# Mutating an antibody against an acyl carrier protein

The target was an acyl carrier protein from Burkholderiaceae: MQTQATSLAQPLDADVRELFATLLGLAPHEIGDDQDFFELGGDSLLVIKLVARIRRKLGVELAPGDVFDHPSVASLSALLAARQGA

The starting antibody Fv, with heavy (HC) and light (LC) chains each numbered sequentially: VH: EVQLVESGGGVVQPGRSLRLSCAASGFTFSKSAMHWVRQAPGKGLEWVAVITSTGNQKYYADSVKGRFTISRDNSKSTLYLQMNNLRAEDTAVYYCARLLGYTYSSSGNDLQLKFYWGQGTLVTVSS VL: QSVLTQPPSVSAAPGQKVTISCSGSSSILGHMLVSWYQQLPGTAPKLLIYDNSKRASGIPDRFSGSKSGTSATLGITGLQTGDEADYYCGTFDTDLDRLVFGGGTKLTVL

However plausible, all structures and binding effects here are computed predictions, not measurements.

## Round 1

With arginine in place of LC Met32 and asparagine in place of LC Leu96, computed binding went up sharply. Neither position, old or new, held a steady target contact. Elsewhere, HC Tyr59 and HC Leu100 gained packing against target Leu45, and HC Tyr102 against target Ser44, while HC Leu111 left target Pro64. The benefit was probably indirect. This variant became the parent sequence.

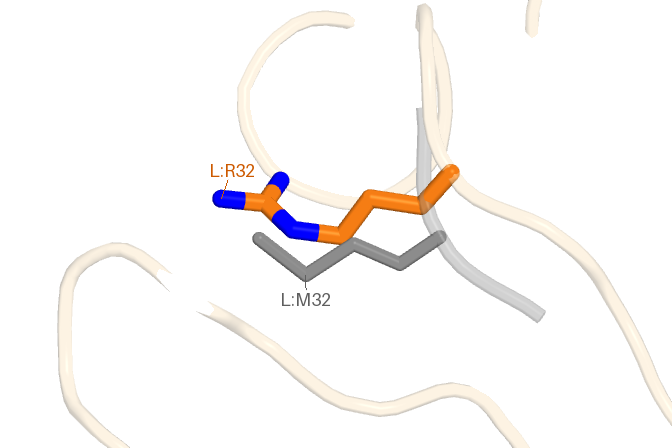
LC Met32 (gray) and its arginine replacement (orange), with no target residue (blue in close-ups) near enough to draw. Dashes in these pictures mark polar contacts in a single prediction; a bond that most other predictions lack is treated as absent in the text.

## Round 2

Glutamate in place of HC Gln57, tryptophan for LC His31, tyrosine for LC Asp51 and alanine for LC Thr94 gave far lower predicted affinity. No reliable complex emerged. In the parent, HC Gln57 hydrogen-bonded to the target's Leu23 backbone, and LC Thr94 lay against the target's Ile48, Lys49 and Ala52, a patch alanine may have been too small to cover. The parent stayed.

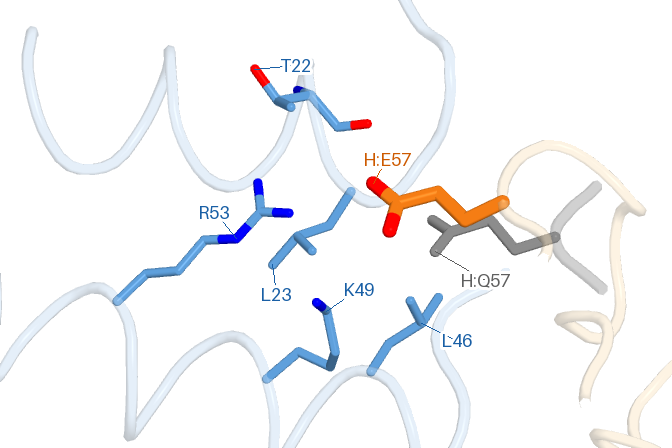
Glutamate in place of HC Gln57, near target Leu23, Leu46 and Lys49.

## Round 3

Arginine went in place of HC Tyr104 and phenylalanine in place of LC His31. Predicted binding was reduced, and both were dropped. The arginine traded packing on target Phe38 for a salt bridge to target Asp36; the phenylalanine rested on target Arg55 as histidine had. HC Leu100 and HC Tyr102 lost contacts, which perhaps outweighed the gains.

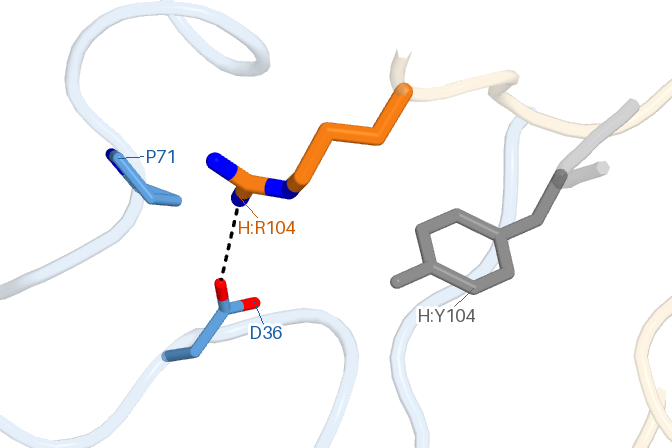
Arginine in place of HC Tyr104, with target Asp36 and Pro71, the parent overlaid on the new pose.

## Round 4

Valine in place of LC Leu33 and isoleucine in place of LC Thr94 sent computed binding steeply down. Valine still met target Pro64, but isoleucine, lacking threonine's hydroxyl, lost target Lys49. HC Thr52 and HC Gln57 also let go of the target's Leu46 and Leu23, suggesting that the disturbance spread across chains. Neither mutation was kept.

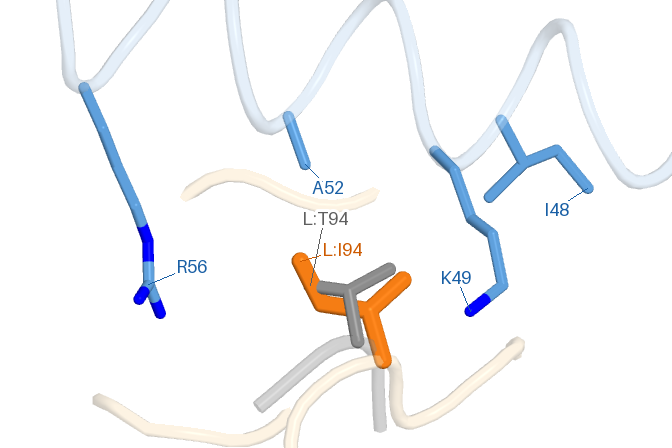
Isoleucine in place of LC Thr94, beside target Ile48, Lys49 and Ala52.

## Round 5

This round put tryptophan in place of HC Val50, aspartate for HC Ser53, asparagine for LC His31 and glutamine for LC Asp97. Predicted affinity was much lower, with no dependable pose, and the parent stood. HC Ser53 had hydrogen-bonded to target Asp43, which an aspartate would probably repel. Neutral glutamine could not reproduce the salt bridge from LC Asp97 to target Lys49.

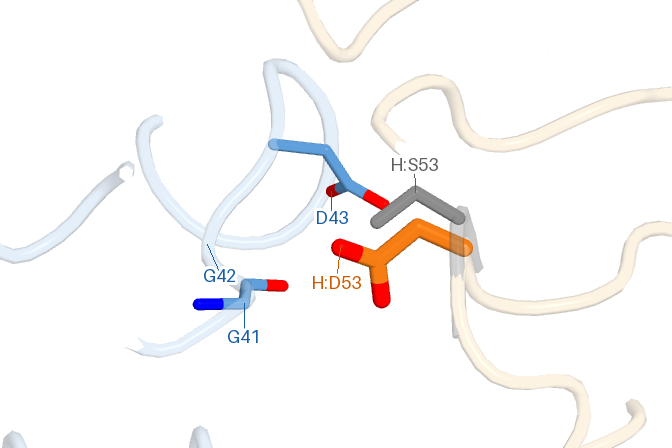
Aspartate in place of HC Ser53, overlaid on the parent's pose near target Gly41, Gly42 and Asp43.

## Round 6

With glutamine in place of HC Ser53 and glutamate in place of LC Asp97, predicted binding was greatly reduced. The pose was again uncertain. Both mutations preserved charge but lengthened the side chain, so the contacts with target Asp43, Lys49 or both may have required a short reach. Both were discarded.

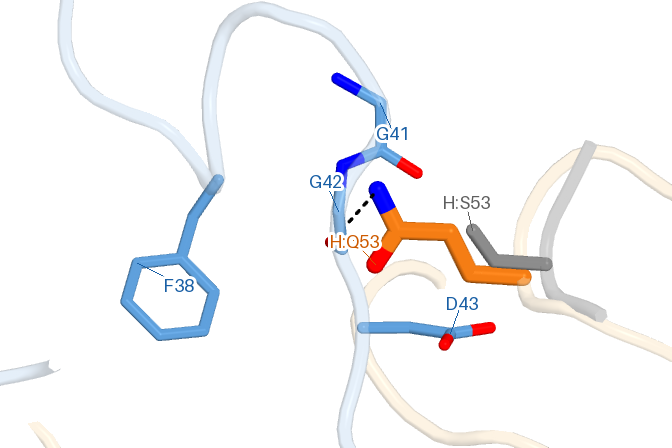
Glutamine in place of HC Ser53, near target Phe38, Gly41 and Asp43.

## Round 7

Serine in place of HC Ala33, with arginine in place of HC Tyr104, left predicted affinity far lower. The arginine abandoned target Phe38 and hydrogen-bonded to the target's Phe68 backbone. Serine pressed on target Leu45, which alanine had only grazed, while HC Tyr59 and HC Leu100 lost that leucine. A hydroxyl may have suited this nonpolar spot poorly. The parent was retained.

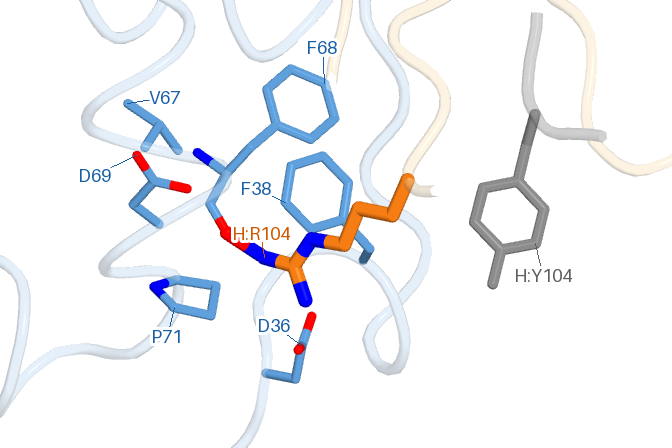
Arginine in place of HC Tyr104, near target Phe38, Phe68 and Asp69, with the parent superimposed.

## Round 8

Four HC mutations came together: valine in place of Gly101, arginine for Tyr104, serine for Asn109 and glutamate for Gln112. Predicted binding was improved, making this the parent sequence. HC Arg104 now formed a salt bridge with target Asp69, HC Val101 brushed target Ser44, and the other two made no lasting contact. HC Asn56 and HC Gln57 gained hydrogen bonds to the target's Leu23 backbone and Lys49, respectively. Since the arginine had also appeared in two poorer variants, its value probably depended on the surrounding loop.

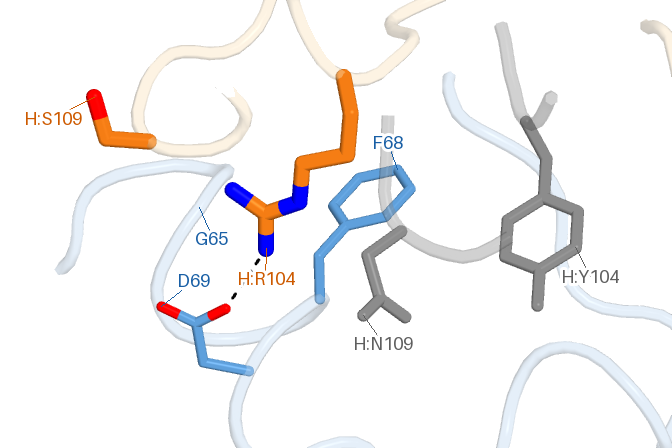
Arginine for HC Tyr104 and serine for HC Asn109, near target Gly65, Phe68 and Asp69, with the parent superimposed.

## Round 9

Threonine in place of HC Asp110 and phenylalanine in place of LC His31 left predicted binding essentially unchanged. HC position 110 stayed clear of the target, and either ring could apparently lie against target Arg55. The parent remained.

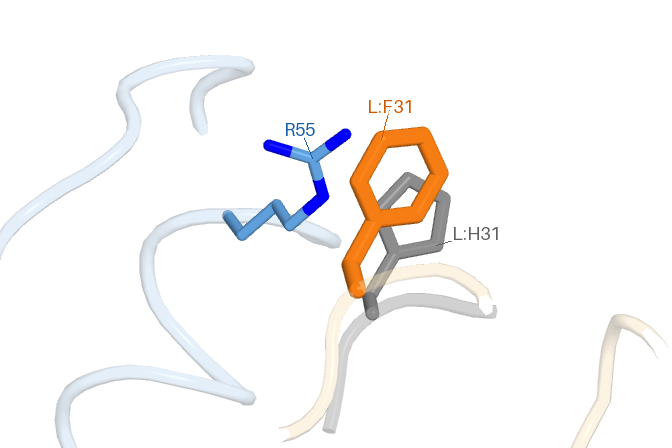
Phenylalanine in place of LC His31, beside target Arg55.

## Round 10

Valine went in place of HC Leu100, glutamate in place of LC Leu33, leucine in place of LC Phe92 and serine in place of LC Thr94. Computed binding went far down, and no trustworthy pose remained. The original residues had covered the target's Ile48, Pro64, Leu45 and Ala52, so smaller or charged replacements probably weakened nonpolar packing. None was kept.

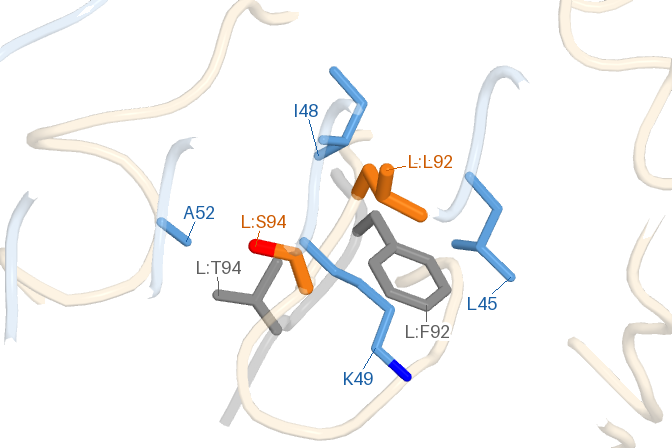
Serine for LC Thr94 and leucine for LC Phe92, near target Leu45, Ile48, Lys49 and Ala52.

## Round 11

The HC received methionine in place of Ala33, arginine for Ser53, glycine for Asn56 and glycine for Leu100. Predicted affinity was far lower, without a convincing complex, and the variant was dropped. The glycines removed side chains that had reached the target's Leu23–Leu24 backbone and Ile48. Arginine, although complementary in charge to target Asp43, may have been too bulky.

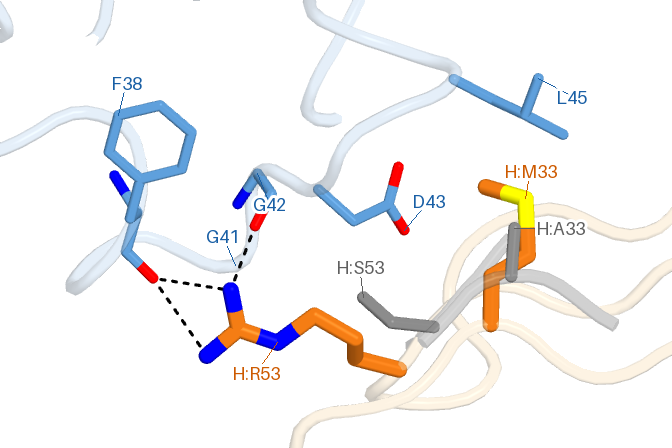
Arginine for HC Ser53 and methionine for HC Ala33, near target Gly41, Asp43 and Leu45.

## Round 12

With asparagine in place of HC Gln57, glutamate for HC Val101, phenylalanine for HC Tyr102 and leucine for HC Arg104, predicted binding was strongly reduced. The shorter asparagine lost the hydrogen bonds to target Leu23 and Lys49, and leucine gave up the salt bridge to target Asp69. Phenylalanine kept the backbone hydrogen bond to target Ser44 but lost target Phe68. These losses plausibly added up, and the parent stayed.

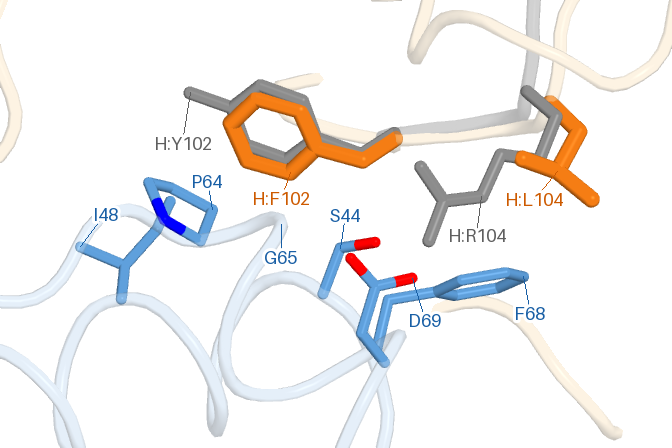
Phenylalanine for HC Tyr102 and leucine for HC Arg104, near target Ser44, Pro64, Phe68 and Asp69.

## Round 13

Computed binding went down with isoleucine in place of HC Val50 and glutamine in place of HC Leu111. Isoleucine still touched target Leu45, but polar glutamine lost leucine's hold on the target's Pro64, Gly65 and Phe68, a likely cost. The bridge from HC Arg104 to target Asp69 also broke. Neither mutation was carried forward.

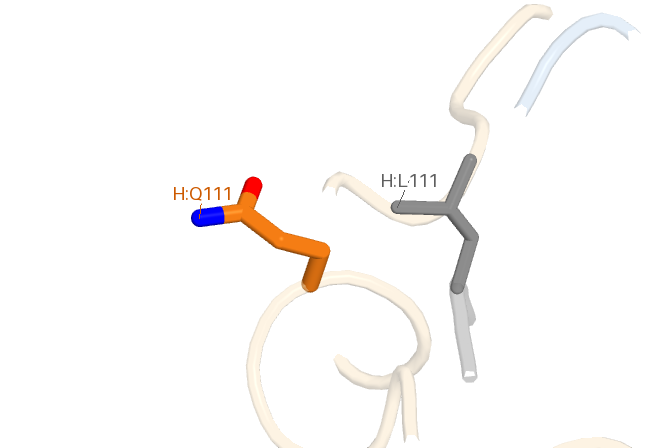
Glutamine in place of HC Leu111, with the parent superimposed and no target residue close enough to draw.

## Round 14

Tryptophan in place of LC Thr94 and tyrosine in place of LC Asp95 gave much lower predicted affinity. No pose was reliable, and the parent was kept. Tryptophan may have crowded the target helix at Ile48 and Ala52, while tyrosine lacked the charge that had paired LC Asp95 with target Arg56.

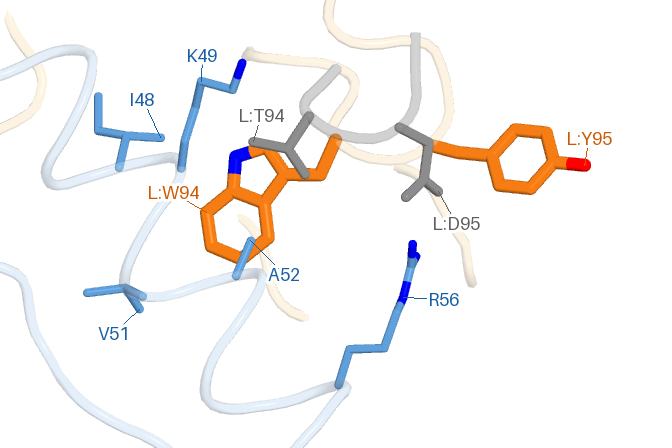
Tryptophan for LC Thr94 and tyrosine for LC Asp95, overlaid on the parent's pose near target Ile48, Ala52 and Arg56.

## Round 15

With threonine in place of HC Asp110 and aspartate in place of HC Phe115, computed binding went up. Neither site steadily touched the target before or after, and HC Leu111 merely lost target Gly65, so the contacts did not explain the gain. This pair entered the parent sequence.

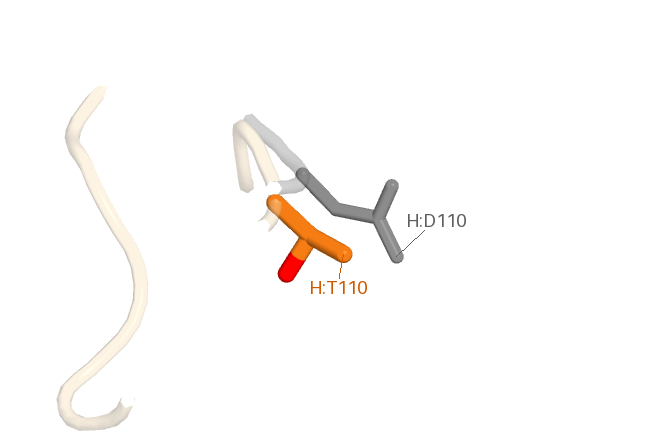
Threonine in place of HC Asp110, with no target residue near enough to draw.

## Round 16

Threonine in place of HC Tyr102, proline for HC Leu111, leucine for LC Phe92 and leucine for LC Asp95 greatly reduced predicted binding. Threonine touched only target Ser44, surrendering the ring's packing on the target's Ile48, Pro64 and Phe68. Proline also lost target Phe68, and the salt bridge to target Arg56 vanished. LC Leu92 added target Ile48, apparently too little to compensate. The set was rejected.

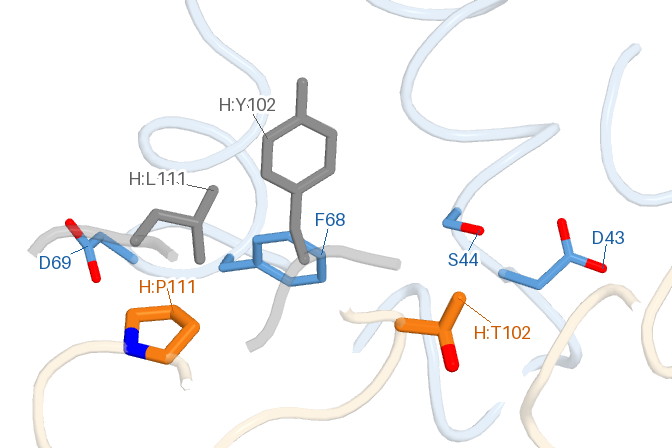
Threonine for HC Tyr102 and proline for HC Leu111, near target Ser44 and Phe68, with the parent superimposed.

## Round 17

Lysine in place of HC Thr52 and phenylalanine in place of HC Arg104 lowered predicted affinity. Lysine shifted from target Leu46 to Leu45, perhaps displacing HC Ala33 and HC Val50, which both lost that contact. Phenylalanine exchanged the salt bridge to target Asp69 for packing on target Phe68. The parent stood.

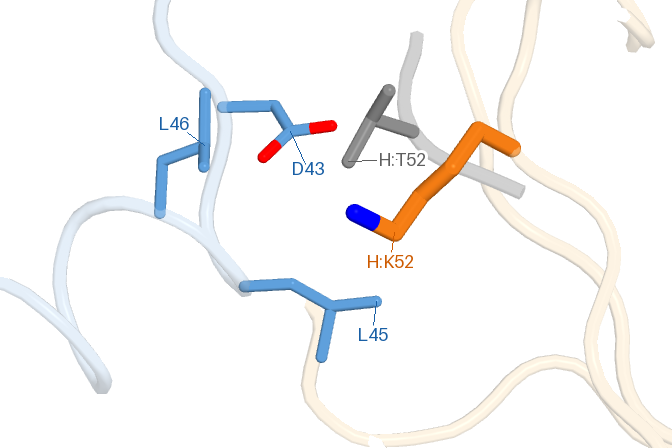
Lysine in place of HC Thr52, near target Asp43, Leu45 and Leu46.

## What the target wants

The best design combined the mutations of rounds 1, 8 and 15, with far higher predicted affinity than the start and a confidently modelled interface: VH: EVQLVESGGGVVQPGRSLRLSCAASGFTFSKSAMHWVRQAPGKGLEWVAVITSTGNQKYYADSVKGRFTISRDNSKSTLYLQMNNLRAEDTAVYYCARLLVYTRSSSGSTLELKDYWGQGTLVTVSS VL: QSVLTQPPSVSAAPGQKVTISCSGSSSILGHRLVSWYQQLPGTAPKLLIYDNSKRASGIPDRFSGSKSGTSATLGITGLQTGDEADYYCGTFDTDNDRLVFGGGTKLTVL

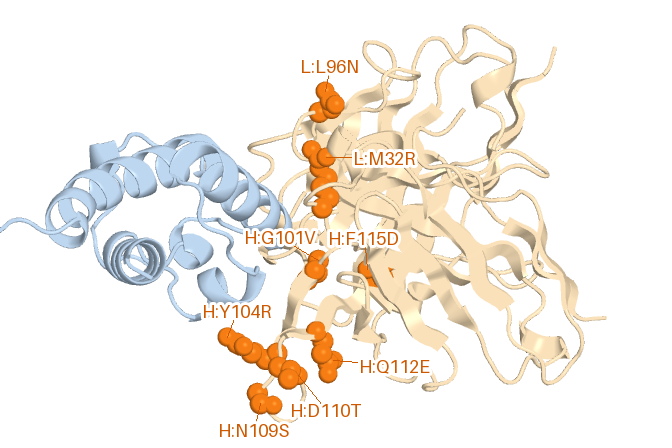
The final complex, target pale blue and binder pale orange, with mutated side chains as orange spheres.

The predictions favored nonpolar cover for the target's hydrophobic residues: HC Ala33, HC Val50 and LC Phe92 on Leu45, HC Leu100 on Ile48, and HC Tyr102 and HC Leu111 on Phe68. Compact threonines suited HC position 52, against target Leu46, and LC position 94, against target Ile48 and Ala52.

Around that core, they favored a small hydrogen-bond donor, HC Ser53, at target Asp43, and the amides of HC Asn56 and HC Gln57 along the target's Leu23–Leu24 backbone. Opposite charges completed the rim, with LC Asp95, LC Asp97 and HC Arg104 facing target Arg56, Lys49 and Asp69, respectively.

Predicted binding was reduced in variants that enlarged HC Ser53, replaced LC Thr94, broke those salt bridges or uncovered target Phe68, although grouped mutations left individual blame uncertain. The computed gains came mostly with mutations at positions outside direct contact, which left the core side chains intact.